Designing an antibody against a HicB family antitoxin

How can an antibody grip a surface where oily and charged side chains lie side by side? Covering nonpolar groups favors association, but covering a charge strips away its water, a cost that a well-placed partner must repay. This site on a bacterial type II toxin-antitoxin system HicB family antitoxin poses that problem across acidic strands, loops and a helical face.

The target sequence is: MNLIIEIEQEEDGRWIAEVPDIPGALAYGHTREEAIARVKALSLRVIAERMENGEAVPEMNDVFSVTA

The starting antibody Fv, with its heavy and light variable domains, is: VH: EVQLVESGGGLVQPGGSLRLSCAASGFYFGTSEIHWVRQAPGKGLEWVASIIPVAGTSYYADSVKGRFTISADTSKNTAYLQMNSLRAEDTAVYYCARFNYQRVGGKYVPPSYWGQGTLVTVSS VL: DIQMTQSPSSLSASVGDRVTITCRASQDIYDHLAWYQQKPGKAPKLLIYSASSLQSGVPSRFSGSRSGTDFTLTISSLQPEDFATYYCQQDDYESEVATFGQGTKVEIK

The predicted pose of the binder on its target:
Amino acid sequence: MNLIIEIEQEEDGRWIAEVPDIPGALAYGHTREEAIARVKALSLRVIAERMENGEAVPEMNDVFSVTA
Amino acid sequence: EVQLVESGGGLVQPGGSLRLSCAASGFYFGTSEIHWVRQAPGKGLEWVASIIPVAGTSYYADSVKGRFTISADTSKNTAYLQMNSLRAEDTAVYYCARFNYQRVGGKYVPPSYWGQGTLVTVSS
Amino acid sequence: DIQMTQSPSSLSASVGDRVTITCRASQDIYDHLAWYQQKPGKAPKLLIYSASSLQSGVPSRFSGSRSGTDFTLTISSLQPEDFATYYCQQDDYESEVATFGQGTKVEIK
């Protein structure tokens, strides 16, 4: 799984980060690192909510392994 | 398609409590910005509170801090406004609204969806 | 918190008139401003977002502009269906707070 983060700095110095493959995963930060961390956290919350609701989350297929 | 349906309004005495519900359908609830906005009779729009359901982070106008609590249940696609210690000035139509901030062509685009409102009357 | 000062509070105009409504933010909000139309008994309807972008389905006689912290909604040729109250709204996604101006009631003479 490789989720792409798009990031840029706005004219006021704020940073905006987005994960296009995750619905609504967009966050601001005062630094580049803060915006990235926030959008990662939001994306993981969306993924967790989808799993708890019984939705398939193919982005996570290779993250866990189940032993027999 | 996209729907926001408020419920739970009514008549309540000062100092009382009331819980409003906002049932959502037709869109992705978890990352939506869900807002409560109220309008007193003959007055303008006043923002009350907001939540992003999957984040659980909530924000409040100063006029309601400590008295109102916004919450969301993602399994039911429903947001709530718990209103305590109600005052006459809380009398208003309460709207549930959804704002999605996204970036298109270098500008954000907030799709704006509103319910029809539910009336809360606070009087003796 | 950001405050939005909207003017005028009301105006009367004739069909065909050019109408201008202004909104001033208490601090720089860049282009994070929306304009809404509200008719009696109805929920607000989005007209303009990002200061100047026209929402889908809104007539082209509506336009928005920005000069610093001053924002303007213009109706180039007022129509009978434009009788309504108009609100500006600040929306700073980072803060998840939405602040409205006090509104401008447009009455047709």

Numbering runs sequentially along each chain. Antibody residues are marked heavy or light, and all others belong to the target. Every structure and outcome here comes from a computer model, and none has been measured. Each round mutates the working design, the best so far, and is compared with it. At the outset, the model cannot place the antibody reliably on the target.

Round 1. What happens with heavy V54->T, light Y30->L and light D92->G?

Result: The predicted effect is negative. These mutations add a hydroxyl to CDR-H2, remove a ring from CDR-L1 and take a charge from CDR-L3. Neither version has a dependable placement, so contacts cannot explain the difference. The starting design stays.

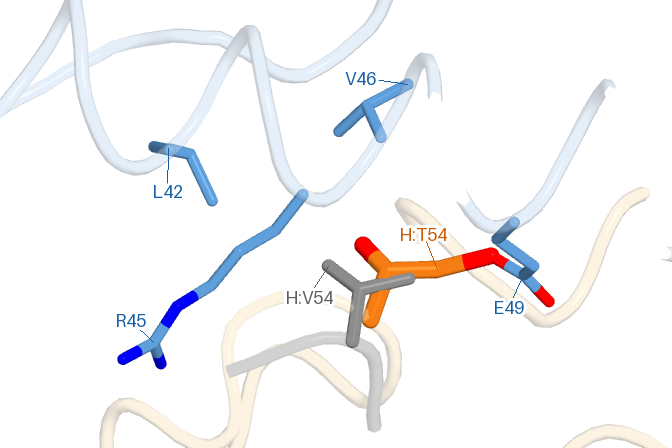
Heavy V54->T is shown with target L42, R45, V46 and E49, with the old side chain gray, the new one orange and target residues blue. Only one of the repeated predictions is pictured each time, with dashes for its possible hydrogen bonds; the description keeps to bonds found in a majority of the models.

Round 2. How do heavy Y28->D and heavy T31->I fare?

Result: The variant is less likely to bind, by the model. CDR-H1 trades an aromatic ring for an acid and a small polar residue for an oily one. The pose remains uncertain, leaving no structural explanation, and both mutations are dropped.

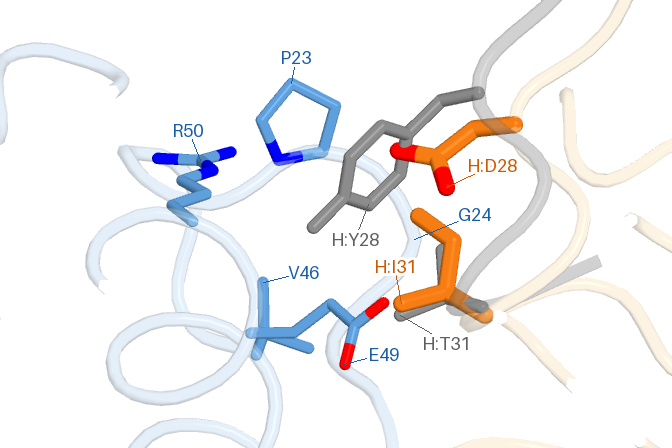
Heavy T31->I and heavy Y28->D appear with target P23, G24, V46, E49 and R50.

Round 3. What follows from heavy Q102->L and heavy R103->I?

Result: This pair is expected to hurt. It makes CDR-H3 greasier and removes a positive charge, which may suit an acidic target poorly, but there are no trustworthy contacts to test that idea. Neither is kept.

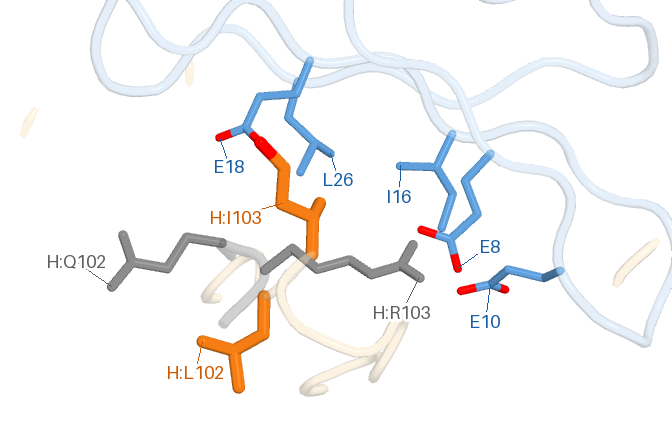
Heavy R103->I and heavy Q102->L are drawn with target E8, E10, I16, E18 and L26.

Round 4. What about heavy Y28->E, heavy Y101->F and light D92->V?

Result: The combination is predicted to impair binding. CDR-H1 gains an acid, CDR-H3 loses a hydroxyl and CDR-L3 loses an acid. With the complex still unresolved, the cause is unclear, and the starting design remains the working design.

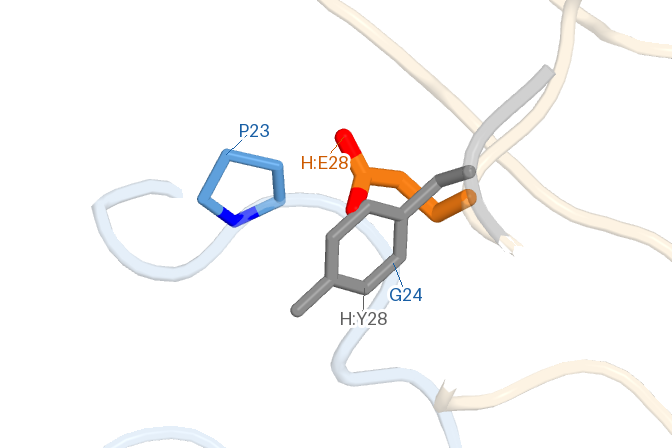
Heavy Y28->E is shown with target P23 and G24, the old binder laid onto the new pose.

Round 5. What do heavy T31->P and light Y30->F do?

Result: They are predicted to improve binding. A defined pose emerges, with heavy P31 in CDR-H1 resting against target G24, L42 and V46. Proline is compact and nonpolar and restrains its loop, which plausibly suits this patch. Light F30 makes no consistent contact, though the pair cannot be separated here. Both enter the working design.

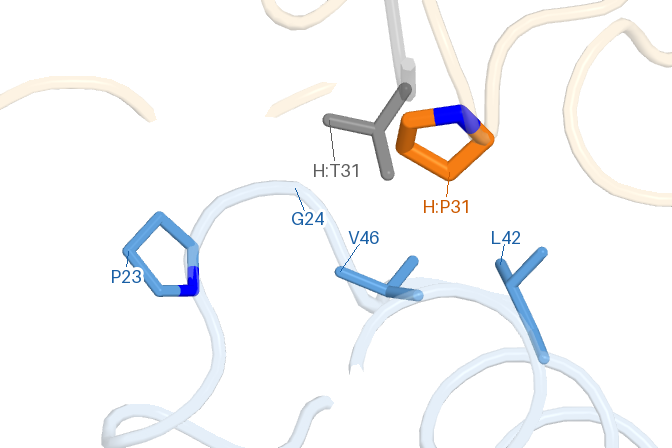
Heavy T31->P appears with target P23, G24, L42 and V46.

Round 6. How does the design respond to heavy V54->D, heavy A55->V and heavy Y101->V?

Result: The predicted effect is strongly negative. Previously, heavy V54 lay against target R45, V46 and E49, heavy A55 grazed R45, and heavy Y101 met target Y28. Now the pose is no longer reliable. An aspartate beside oily V46 and acidic E49 is a likely liability, and valine may be too short at heavy 101. All three are discarded.

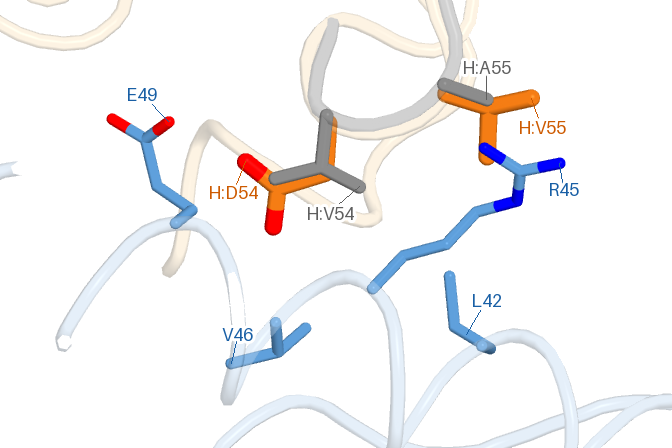
Heavy V54->D and heavy A55->V are drawn with target L42, R45, V46 and E49, the variant laid onto the earlier design's pose.

Round 7. Where do heavy Y28->L and heavy Y101->E lead?

Result: Binding becomes less likely, by the model. Heavy Y28 had covered target P23, and heavy Y101 had touched target Y28. Without these rings, the model loses its placement. Aromatic faces pair well with proline, and a charge probably fits poorly against the target's tyrosine ring, so either mutation could be responsible. The working design is unchanged.

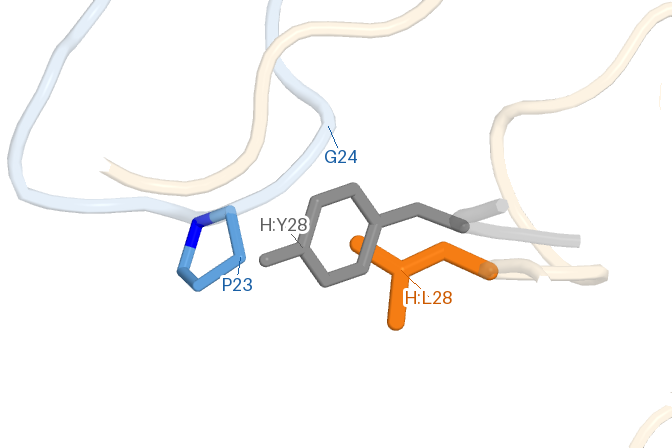
Heavy Y28->L is shown with target P23 and G24.

Round 8. What comes of heavy P31->V, heavy A55->W and light D31->K?

Result: Together they are expected to hurt. Heavy P31 had nestled against target G24, L42 and V46, heavy A55 had only brushed R45, and light D31 had no regular partner. The pose becomes uncertain, perhaps because valine frees the loop or tryptophan crowds the helix. None is retained.

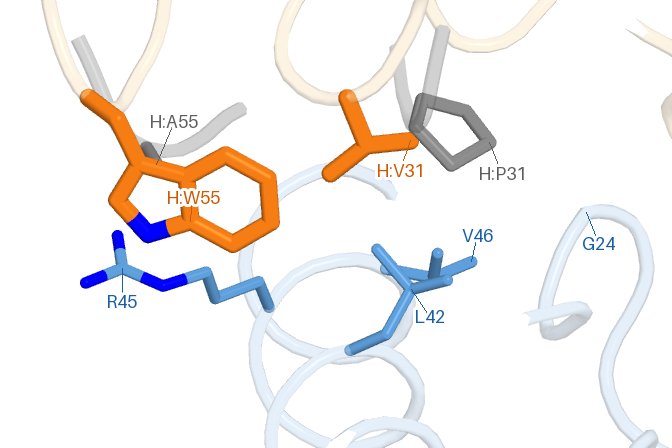
Heavy P31->V and heavy A55->W appear with target G24, L42, R45 and V46.

Round 9. How do heavy E33->Q, heavy Y101->L and heavy Q102->E perform?

Result: The predicted effect is positive. Where the tyrosine met only target Y28, heavy L101 reaches both L26 and Y28. Leucine may fit this nonpolar strand surface better, with more reach than valine and without glutamate's charge. Heavy 33 and 102 have no lasting contacts before or after, but could act indirectly. Heavy Y108 also gains a hydrogen bond to target E18, and light E94 meets target Y28. All three mutations carry forward.

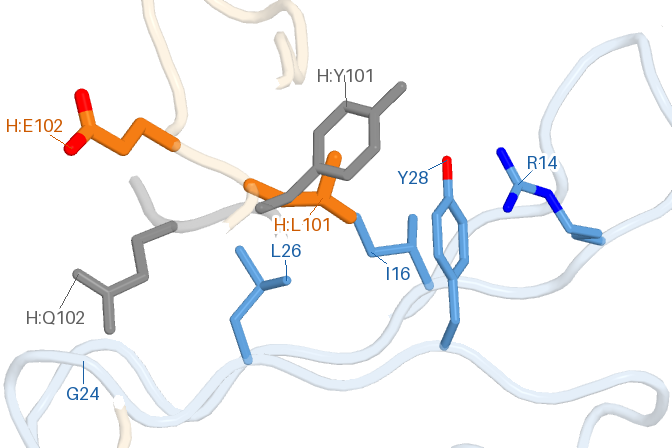
Heavy Y101->L and heavy Q102->E are drawn with target R14, I16, G24, L26 and Y28.

Round 10. What is the effect of heavy P111->K and light E94->D?

Result: This variant is far more likely to bind, by the model. Light E94 in CDR-L3 lay along target Y28, G29 and H30, hydrogen bonding to the latter two, but sat close to the like charge of E34. The shorter aspartate keeps Y28 and forms a salt bridge with R38, apparently exchanging repulsion for attraction.

Light F30 gains contact with target E11, and light D31 no longer sits near acidic D12. Heavy A55 loses its contact with R45, and heavy R103 its salt bridge with E18. Heavy 111 stays off the target, yet replacing proline could alter CDR-H3, so the credit cannot be assigned. Both mutations are kept.

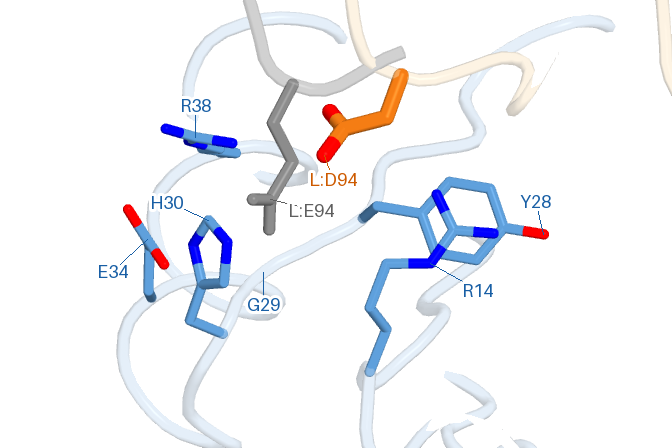
Light E94->D is shown with target R14, Y28, G29, H30, E34 and R38.

Round 11. What happens with heavy P31->T and light D94->Y?

Result: The pair is predicted to impair binding. Heavy T31 keeps target G24 and L42 and hydrogen bonds to the G24 backbone, but loses V46, as does heavy V54. Light Y94 replaces the R38 salt bridge with hydrogen bonds to H30, E34 and R38, while heavy Y108 leaves E8. The new polar contacts seem not to repay the lost packing and charge pairing. Both mutations are dropped.

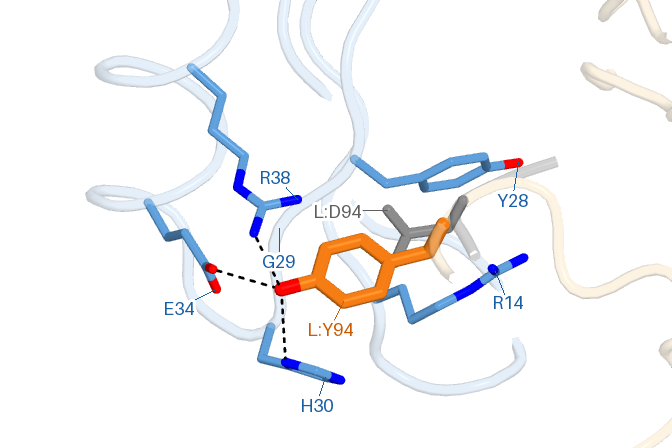
Light D94->Y appears with target R14, Y28, G29, H30, E34 and R38.

Round 12. What about heavy Y28->G, heavy Y108->R and light H32->F?

Result: These are expected to hurt greatly. Glycine leaves target P23 almost uncovered. Heavy Y108 had spread over E8, I16, E18 and L26, hydrogen bonding to E18; arginine forms salt bridges with E8 and E18 and keeps I16, but gives up L26. Light F32 touches D12 but cannot make histidine's hydrogen bonds to D12 and R14.

Heavy L101 also loses target Y28, and light D94 switches from R38 to R14. Extra salt bridges apparently cannot replace well-fitted rings. The working design stands.

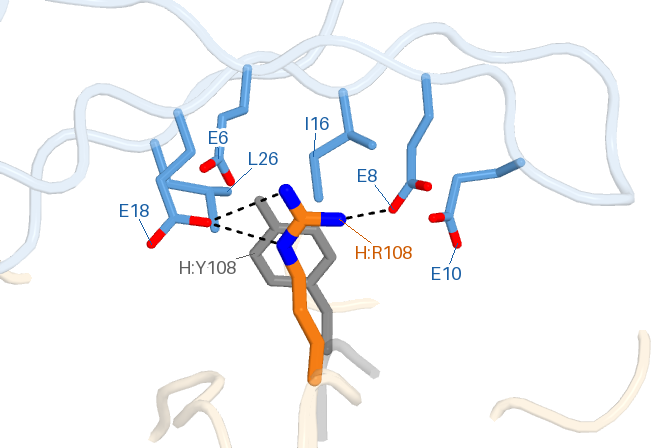
Heavy Y108->R is drawn with target E6, E8, E10, I16, E18 and L26.

Round 13. How do light F30->L and light D92->S fare?

Result: The predicted effect is negative. Light F30 had spanned target E11 and D12, whereas leucine reaches only D12. Light D92 had a backbone hydrogen bond with R14, and serine makes no persistent contact. The light D94 salt bridge to R38 and the heavy Y108 packing against E18 also go, suggesting that the interface shifts. Neither mutation is kept.

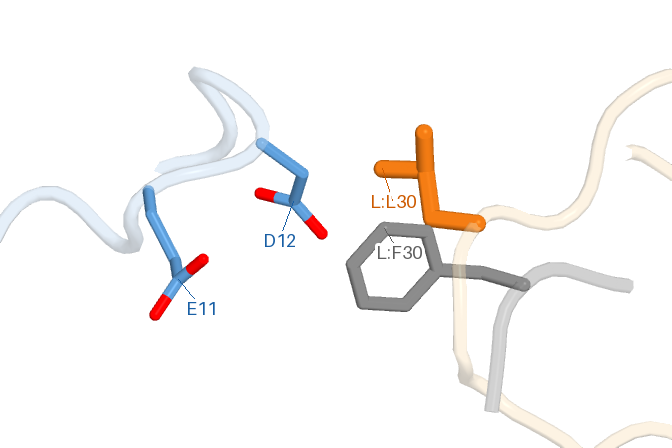
Light F30->L is shown with target E11 and D12.

Round 14. What follows from heavy P31->I, heavy R103->N and light D94->G?

Result: The model makes binding much less likely. Heavy I31 retains proline's neighbors and adds target A25. Heavy N103 trades a salt bridge with E8 for a hydrogen bond to E18. Light G94 loses the R38 salt bridge and only skims R14 and Y28. Light H32 also loses its hydrogen bonds, and heavy L101 leaves L26. Lost charge pairs and looser loops probably outweigh the added packing, and all three are rejected.

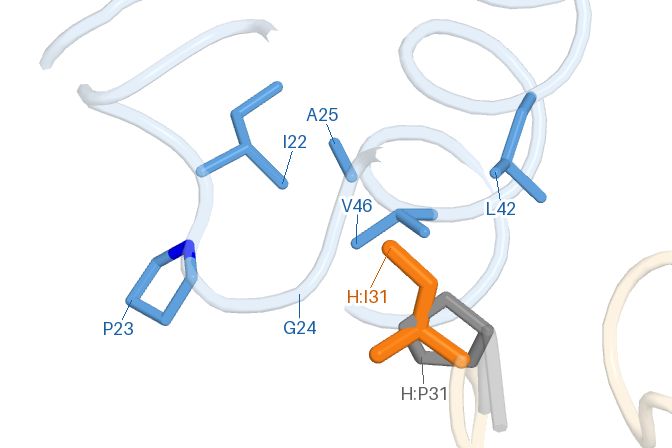
Heavy P31->I appears with target I22, P23, G24, A25, L42 and V46.

Round 15. What do heavy A55->K, light F30->Y and light D94->S do?

Result: The predicted effect is roughly neutral. Heavy K55 reaches target L42, where alanine only grazed R45. Light Y30 keeps D12 but loses E11. Light S94 gives up Y28 and R38 and just brushes R14, while light D92 gains a salt bridge with R14. Gains may offset losses, and the R38 bridge appears dispensable in this setting. The working design does not change.

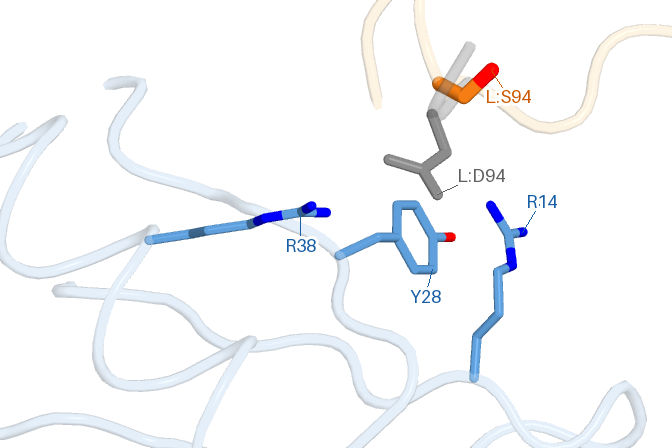
Light D94->S is drawn with target R14, Y28 and R38.

Round 16. How does the design respond to heavy A55->E, heavy S58->A and light E96->L?

Result: The set is expected to help. Heavy E55 lies against target L42 in place of alanine's faint touch on R45. Lysine reached L42 too, so length may matter more than charge, and no salt bridge with R45 appears. Heavy 58 and light 96 have no consistent contacts in either form, so contacts explain this gain only in part. All three are kept.

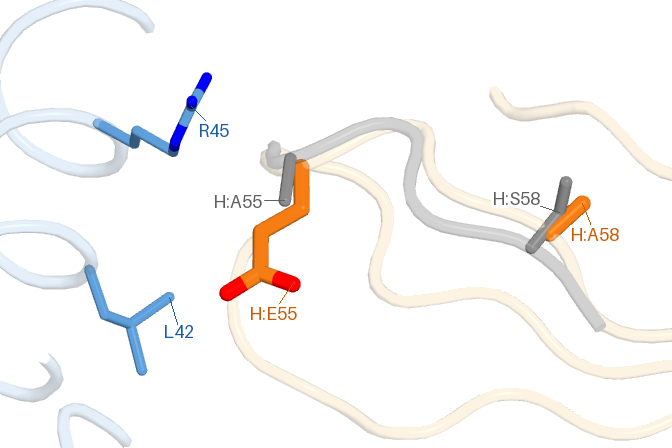
Heavy A55->E and heavy S58->A are shown with target L42 and R45.

The best design combines the mutations of rounds 5, 9, 10 and 16. By the model, it has a well-defined interface and is far more likely to bind than the start.

Its sequence is: VH: EVQLVESGGGLVQPGGSLRLSCAASGFYFGPSQIHWVRQAPGKGLEWVASIIPVEGTAYYADSVKGRFTISADTSKNTAYLQMNSLRAEDTAVYYCARFNLERVGGKYVPKSYWGQGTLVTVSS VL: DIQMTQSPSSLSASVGDRVTITCRASQDIFDHLAWYQQKPGKAPKLLIYSASSLQSGVPSRFSGSRSGTDFTLTISSLQPEDFATYYCQQDDYDSLVATFGQGTKVEIK

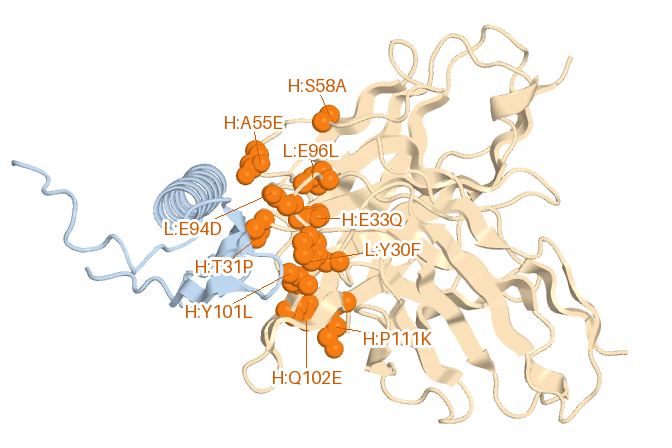
The whole final complex shows the target in pale blue and the antibody in pale orange, with side chains that differ from the start as orange spheres.

What does this target want from a binder? Since the mutations were tested in groups, each preference is an inference. Around the helix and its neighboring loop, the predictions favor an aromatic heavy 28 against target P23, proline at heavy 31 against G24, L42 and V46, and a small nonpolar heavy 54 beside V46. A long, flexible heavy 55 can reach L42, and framework heavy T74 hydrogen bonds to E49 and N53.

On the strands, they favor leucine at heavy 101 over target L26 and Y28, a positive heavy 103 paired with E8, and tyrosine at heavy 108, which both covers I16 and L26 and hydrogen bonds to E18. From the light chain, they favor an aromatic light 30 at D12, histidine at light 32 bonding to D12 and R14, aspartate at light 92 beside R14, and a short acid at light 94 that meets R38 while avoiding E34.

The predictions argue against acids at heavy 54 or 101, glycine in place of contacting side chains, and giving up close nonpolar fit merely to add hydrogen bonds or salt bridges.